# A nanobody on the helices of a Kitasatospora recombinase

The starting design was a nanobody whose three binding loops, CDR1, CDR2 and CDR3, rested on a helical face of a resolvase/invertase-type recombinase catalytic domain-containing protein from Kitasatospora. All structures and changes in binding described here were predicted by computer, and none was measured.

Target sequence, possibly one domain of the protein: MTAPTARLAPAAYLRCFPFDPRGMAAHREALRRFANRLGLLAPTLYFDNGAPSAGVRPQLELLTRSVLDGQHRIVLVPGMWVFSTDERLARLITSTFAGANCRTVKLPDRFVSIPRPRSGSGSGARAA

Starting nanobody: QVQLVESGGGLVQVGGSLRLSCVVSGSISLLSLMGWYRQAPGKRREMVADIASSGSARYAGSVKGRFTISRDNAKKTSYLQMNNVKPEDTGVYYCRLRGAGSYWGQGTQVTVSS

Co-folded model of the target and the binder:
């Protein structure tokens, strides 16, 4: 019996700082709904709740390993700030993923159910 | 540019130990993986172990419990401690750096003799 074409699950990465369990839950639901809207498998979730962008981020490291191993073609995020409040560092991370054939996709604003900094222009407020 | 230099290969008796080192010259990306791969004659190059900058390590099943990978971020060096070596561990061992790019060392021969 020939198996159907295997599909790779997207990854989803989320980091809230300071620790925010309500925000984490809302973003998790939004990420799952968006993946479903795009016809993707349910995401593999990588959460560093309460971790500052300059600190240890074990789930980002695990995500990076999985991406480099070819386990994901897409990483879903609520915003690029999950990676770093320094846009240069965030671009280094997403470029690493792109080099491994994995595209980072930001949720549209309509899928975000909690207040967050304005996209792309919030400097430093979230990283600390 | 980025270069990787391996050392420590050679002849080792079955059940013996050997330690490989790999020094990176040049820039290392933020989210780098340092790893060791090996290739036996007539076989494909296979992953042996890798280690993230945090120290989180992963091993191929064939070497778990016998080999240990470590890294010194300040020295930009990875180490592969090979214990209780077996004949099937014979091959050329390559250091690899993964991240923003992918780089390989020249390889160092490990030969396990009885």
């Amino acid at each position: 019996m020939t198996a159907p074409t295997a599909r790779l699950a997207p990854a989803a990465y989320l980091r809230c700082f300071p620790f925010d369990p309500r925000g984490m839950a809302a973003h998790r639901e939004a990420l799952r709904r968006f993946a479903n809207r795009l016809g993707l498998l349910a995401p593999t979730l990588y959460f560093d709740n309460g971790a500052p962008s300059a600190g240890v981020r074990p789930q980002l490291e695990l995500l990076t390993r999985s991406v480099l191993d070819g386990q994901h073609r897409i990483v879903l995020v609520p915003g690029m700030w999950v990676f770093s409040t320094d846009e240069r560092l965030a671009r280094l991370i997403t470029s690493t993923f792109a080099g491994a054939n994995c595209r980072t996709v930001k949720l549209p604003d309509r899928f975000v159910s909690i207040p967050r900094p304005r996209s792309g222009s919030g400097s430093g407020a979230r990283a600390a | 540019q980025v270069q990787l230099v391996e050392s420590g290969g050679g002849l080792v008796q079955v059940g013996g130990s050997l330690r490989l080192s790999c020094v990176v010259s040049g820039s290392i990306s933020l989210l780098s993986l340092m790893g060791w791969y090996r290739q036996a004659p007539g076989k494909r190059r296979e992953m042996v172990a890798d280690i993230a900058s945090s120290g989180s390590a992963r091993y191929a099943g064939s070497v778990k419990g016998r080999f240990t990978i470590s890294r010194d971020n300040a020295k930009k060096t990875s180490y592969l401690q090979m214990n209780n070596v077996k004949p099937e561990d014979t091959g050329v061992y390559y250091c690899r750096l993964r991240g923003a790019g992918s780089y390989w060392g020249q390889g160092t021969q490990v030969t396990v003799s009885s």

Numbering is sequential along each chain and follows no antibody scheme. Target residues are labelled as such, and all others belong to the nanobody.

CDR1 made the hydrophobic contacts: L30 lay against target I93, L31 against target L60, T64 and I93, and L33 against target R65 and L68. CDR2 was more polar. S53 and S54 hydrogen-bonded to target E61, while S56 hydrogen-bonded and D50 formed a salt bridge to target R65. R58 sat near the like charge of target R65 but paired with target D69. From CDR3, R98 also paired with target D69, and it both leaned on target L68 and hydrogen-bonded to its backbone.

Each design was made from the best design so far and compared with it.

## The CDR3 edge and the CDR1 leucines

A100K left computed binding about where it was. The alanine had only grazed target T96, whereas the lysine reached far enough to lie along target L92 and hydrogen-bond to target S95. A flexible side chain loses freedom when it settles on a surface, which may have offset these contacts. The edit was not kept.

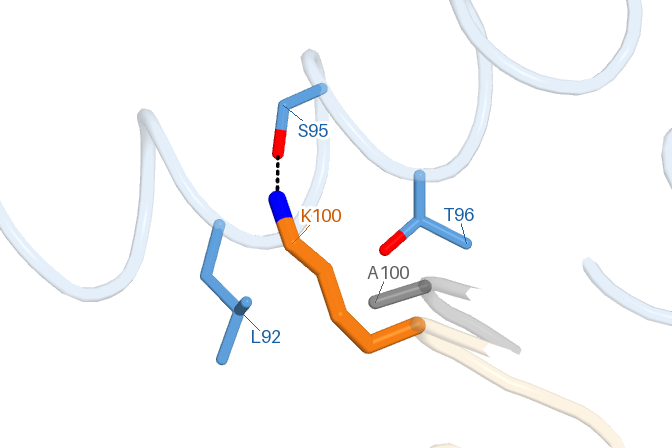
A100K near target L92, S95 and T96, with the old side chain in gray, the new one in orange and target residues in blue. The close-ups each come from a single predicted structure, whose polar contacts are dashed; a bond that most other predictions lack is treated as absent in the text.

With L31I/S56E, the modelled interaction became much weaker. No reliable pose emerged, so only the old contacts offer clues. Isoleucine branches closer to the backbone than leucine and might fit differently among target L60, T64 and I93. Glutamate might seem a natural partner for target R65, but it could also bring negative charge near target E61. Either edit could have been responsible, and both were dropped.

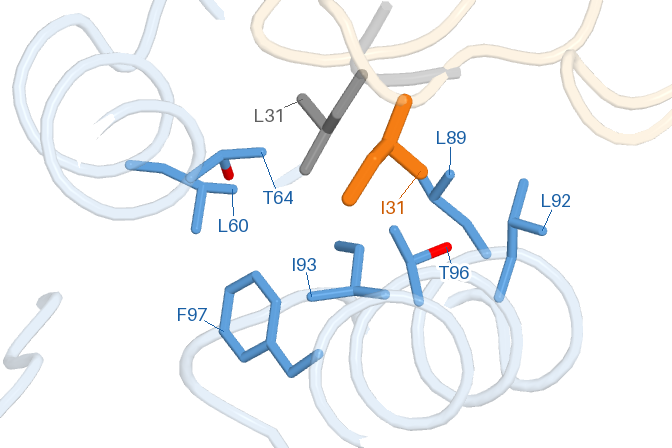
L31I among target residues including L60, T64 and I93.

## CDR2 and its neighbors along target E61 and R65

S53P/S54K came out far behind in the prediction and could not be placed with confidence. Both serines had hydrogen-bonded to target E61. Proline has no hydrogen bond donor and constrains the loop, while lysine, although opposite in charge to glutamate, is much longer than serine. A complementary charge evidently did not rescue this pair.

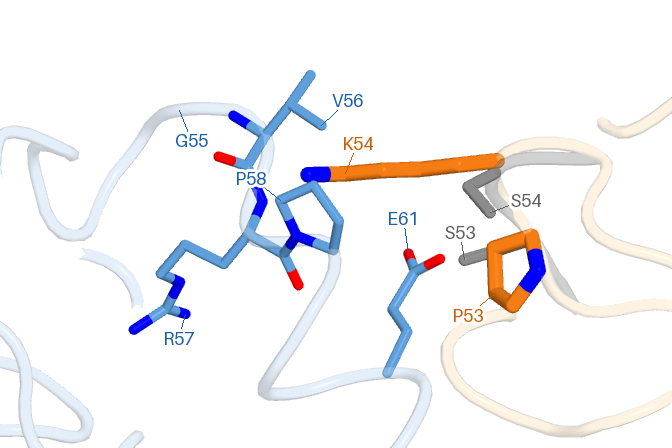
S53P/S54K laid onto the earlier design's pose, near target R57, P58 and E61.

Computed binding also fell sharply for L31D/I51F, again without a trustworthy pose. Aspartate put a charge where leucine had nestled against target L60, T64 and I93, and burying a charge is usually costly. I51 had hardly touched target R65, but a ring there might have disturbed the nanobody's own packing. The starting design remained the best.

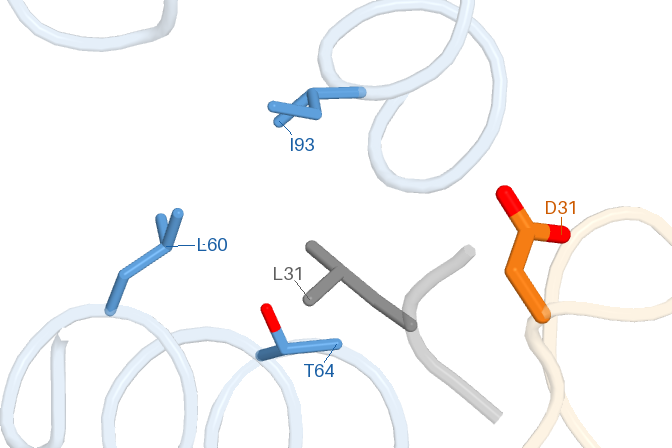
L31D laid onto the earlier design's pose, beside target L60, T64 and I93.

A57T made no real difference to the score. Alanine and threonine each just brushed target R65, so the added hydroxyl apparently found no partner on the target. Alanine stayed.

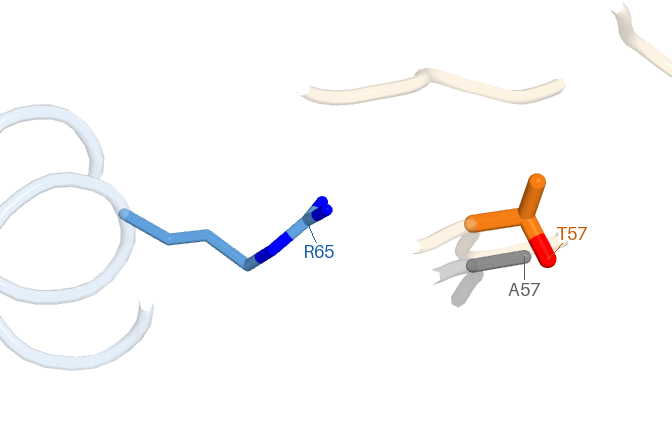
A57T beside target R65.

S54T/S56E was greatly inferior by the score, and its placement was uncertain. The serines had bonded to target E61 and R65, respectively. Threonine keeps a hydroxyl, although its extra methyl group needs room. S56E had now appeared in two sharply weaker designs, which cast suspicion on glutamate here without testing it alone. Neither edit was retained.

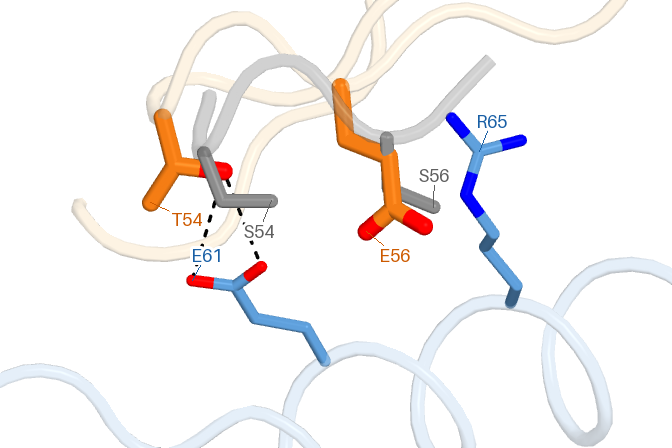
S54T/S56E with target E61 and R65.

## CDR1 and CDR2 together

L31F/S56R came out roughly level in the prediction. F31 kept the contact with target I93 but lost those with target L60 and T64. R56 kept the backbone hydrogen bond to target R65, gave up serine's other bond to it, and lay against target E61. The interface thus accommodated both larger residues, perhaps with gains and losses cancelling, and the starting design stood.

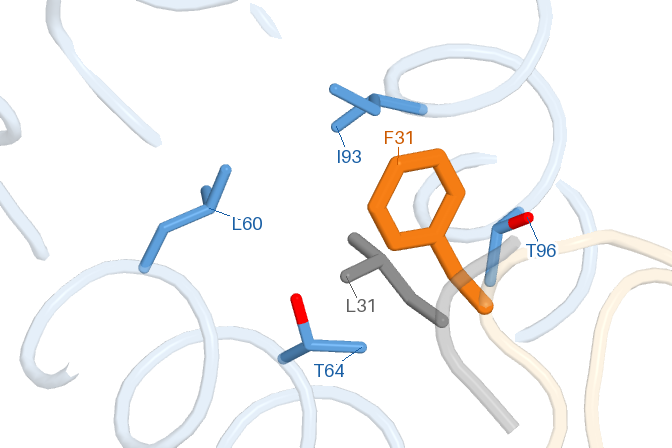
L31F near target L60, T64, I93 and T96.

S29F/S56N made the modelled interaction much stronger. S29 had no lasting contact with the target, but phenylalanine spread across target L92, I93 and T96. N56 preserved serine's pattern of hydrogen bonds to target R65. Covering more hydrophobic surface is a plausible explanation, though the asparagine could also have contributed through its geometry. This became the best design so far, and both edits were carried forward.

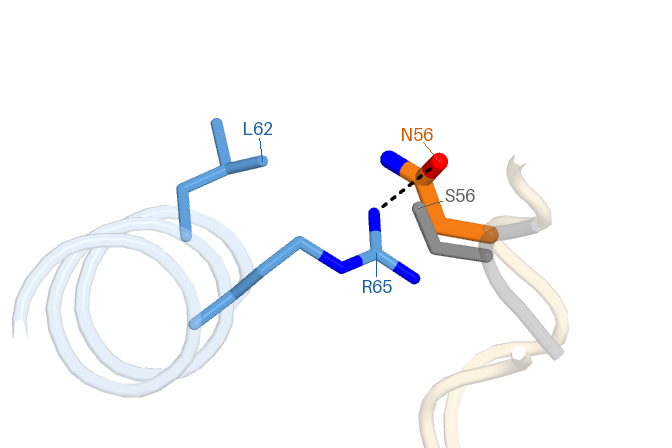
S56N beside target L62 and R65.

D50W/N56Y sent computed binding steeply down, leaving no dependable pose. D50 had supplied a salt bridge to target R65, and N56 had supplied hydrogen bonds. Aromatic rings can stack against arginine, but these removed a complementary charge and added considerable bulk, probably more than the site could hold. Both were discarded.

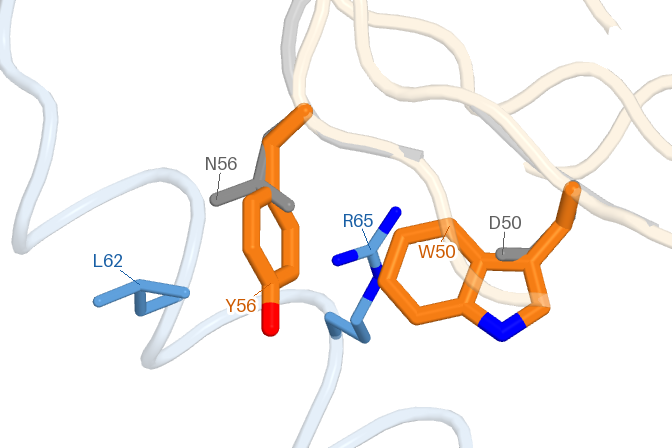
D50W/N56Y laid onto the earlier design's pose, near target L62 and R65.

## The CDR3 glycine and the sides of the interface

G99L was far inferior by the score, and the complex no longer had a convincing arrangement. Glycine had made only glancing contact with target L68 and T96. Leucine may have lacked room, or the loop may have needed a backbone shape that glycine adopts more easily. Either could have unsettled the neighboring R98. As this was a lone edit, the loss belonged to position 99, and glycine stayed.

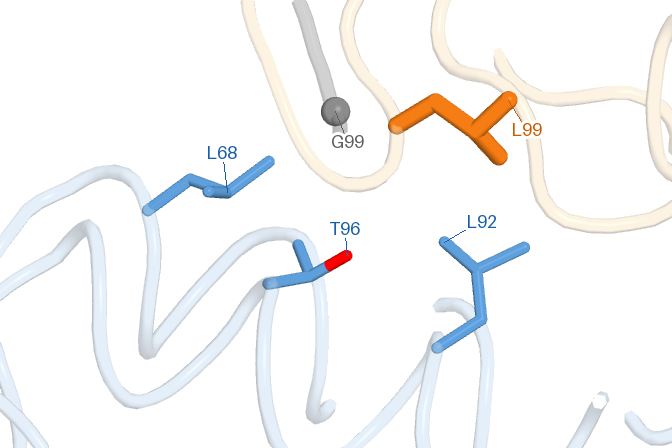
G99L near target L68, L92 and T96.

After S53A, computed binding was essentially unchanged. In the best design so far, S53 had already drifted to a faint contact with target E61, and alanine did the same. The hydroxyl therefore seemed dispensable in this setting, but removing it offered no advantage, so serine was retained.

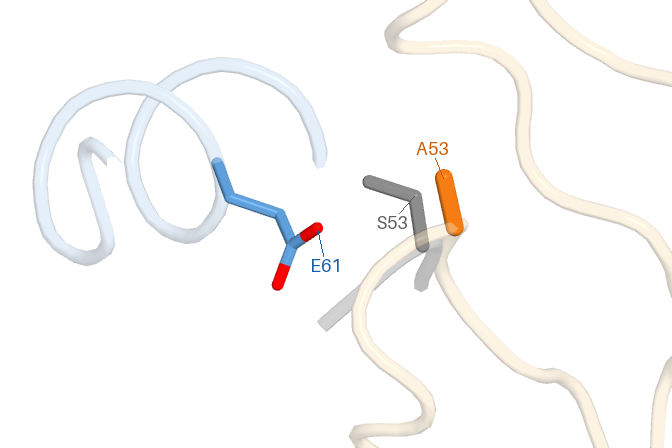
S53A beside target E61.

The modelled interaction grew far weaker with F29Y/A52E, which yielded no credible pose. Tyrosine added a hydroxyl to the ring that had covered target L92, I93 and T96. A52 had lain at the fringe of target E61 and R65, so glutamate there could have been repelled by the former despite attraction to the latter. The two effects could not be separated, and neither edit was kept.

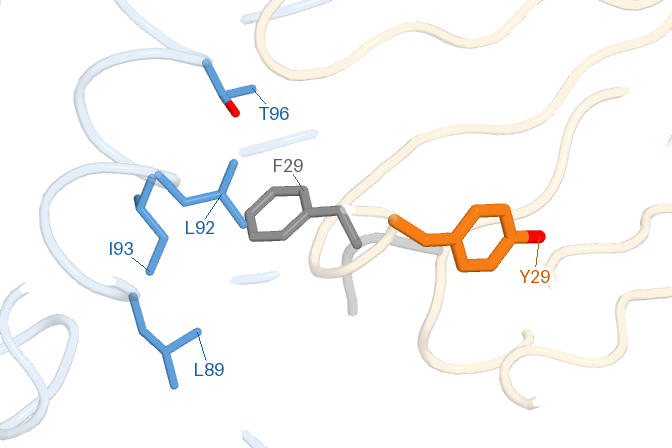
F29Y near target L89, L92, I93 and T96.

L30F/A52L came out ahead in the prediction. L30 had by then lost steady contact with the target, and F30 regained target I93. L52 lay against target E61 and R65, which alanine had scarcely reached. Charged side chains have hydrocarbon stems, and leucine can plausibly cover these without adding a charge.

There were losses too: L33 left target L68, and both the D50 salt bridge and the N56 backbone hydrogen bond to target R65 disappeared. The added packing apparently outweighed them, although neither edit could be credited alone. The pair joined the best design so far.

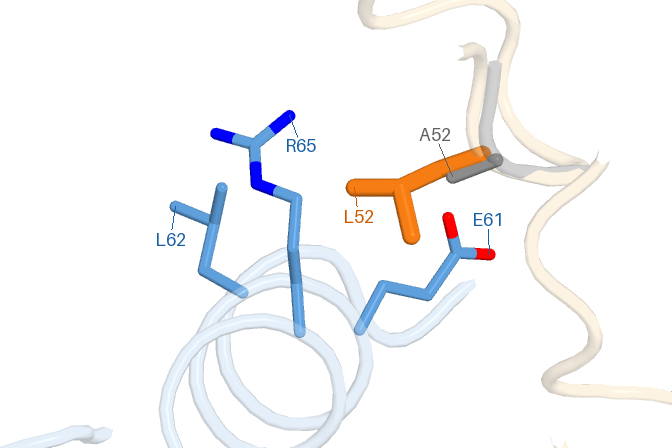
A52L with target E61, L62 and R65.

## CDR1 across the target helices

L31T/L33F was inferior by the score. L31 had packed against target L60 and I93, whereas threonine only skimmed target L60 and T64. F33 kept target R65 and added target L68. Elsewhere, the D50 salt bridge returned, L52 reached target L62, and S53 made a backbone hydrogen bond to target E61, while F29 lost target T96. Poorer hydrophobic cover at position 31 may have outweighed the gains, but the ring at 33 could also have been unfavorable. Both edits were dropped.

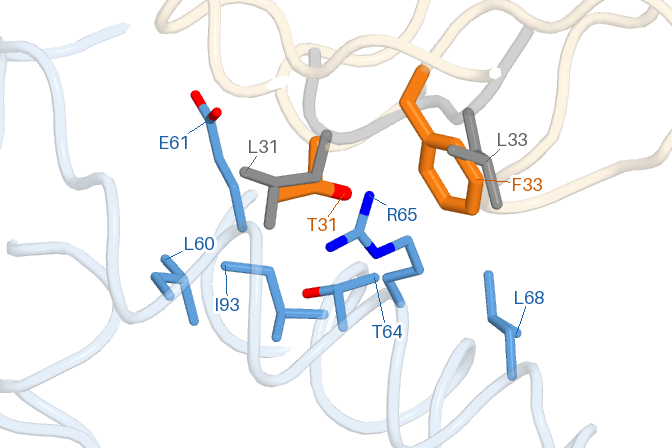
L31T/L33F among target L60, T64, R65, L68 and I93.

Computed binding went up with L33V. Like leucine, valine rested on target R65, and the D50 salt bridge to that arginine re-formed. The smaller side chain may have allowed a better fit around the arginine. The bridge alone is an incomplete explanation, since it had also returned in the weaker design containing F33. L33V was carried into the new best design so far.

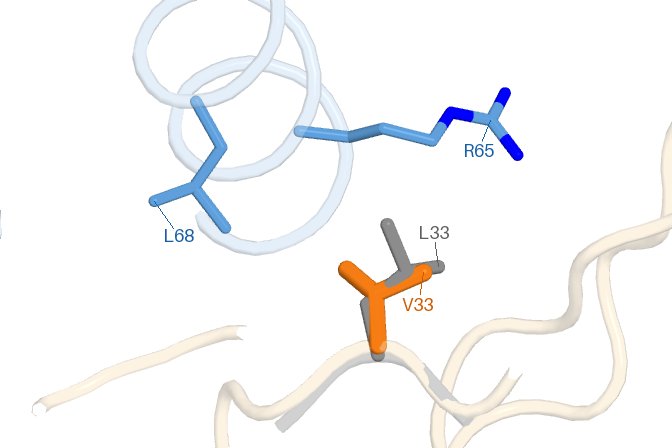
L33V beside target R65 and L68.

F29Q left the modelled interaction about as strong as before. Glutamine kept target L92 but let go of target I93 and T96. L31 also lost target T64, and N56 lost a hydrogen bond to target R65. The contacts do not explain why these losses cost so little, and the result cautions against crediting the earlier S29F/S56N gain to the ring alone. Phenylalanine stayed.

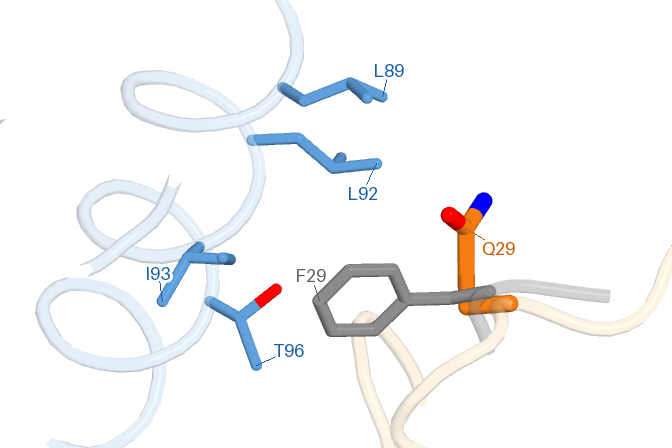
F29Q near target L89, L92, I93 and T96.

## The CDR2 and CDR3 margins

A57T/A100K came out neither ahead nor behind in the prediction. T57 grazed target R65, with which alanine had no steady contact. K100 lay along target L92, where alanine had only brushed target L92 and T96, and N56 lost a hydrogen bond to target R65. The pair echoed the neutral results of each edit alone and was not adopted.

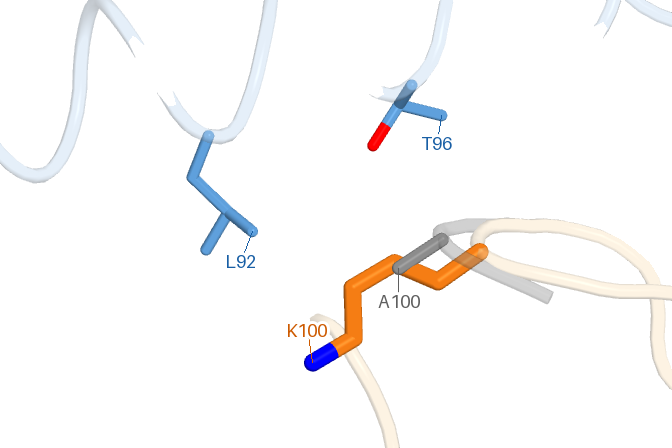
A100K beside target L92 and T96.

## The whole interface

The best design overall carried S29F/L30F/L33V/A52L/S56N. It was far superior to the start by the score, and its interface was predicted with confidence.

Final nanobody: QVQLVESGGGLVQVGGSLRLSCVVSGSIFFLSVMGWYRQAPGKRREMVADILSSGNARYAGSVKGRFTISRDNAKKTSYLQMNNVKPEDTGVYYCRLRGAGSYWGQGTQVTVSS

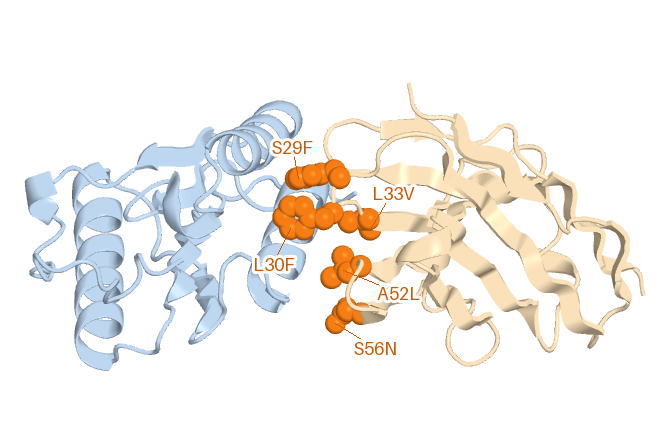
The whole final complex, with the target in pale blue, the nanobody in pale orange and side chains that differ from the start as orange spheres.

The predictions favor hydrophobic cover from CDR1. In the final model, F29 lay on target L92, I93 and T96, F30 on target L89, and L31 on target L60, E61, T64 and I93. Position 31 appears to suit a sizeable nonpolar residue, while position 29 also accepted glutamine.

Around target E61 and R65, they favor aliphatic packing beside compact polar groups. V33 and L52 pressed against target R65, with L52 also reaching target E61 and L62. S53 and S54 hydrogen-bonded to target E61, while N56 and D50 engaged target R65. R58 and R98 paired with target D69, and R98 also held target L68, though neither arginine was tested by editing. The edits tried at 57 and 100 mattered little.

The clearest thing to avoid is leucine in place of G99. With less certainty, because these edits came in pairs, the predictions also disfavor aspartate or threonine at 31, glutamate at 52 or 56, large rings at 50 and 56, and proline and lysine together at 53 and 54.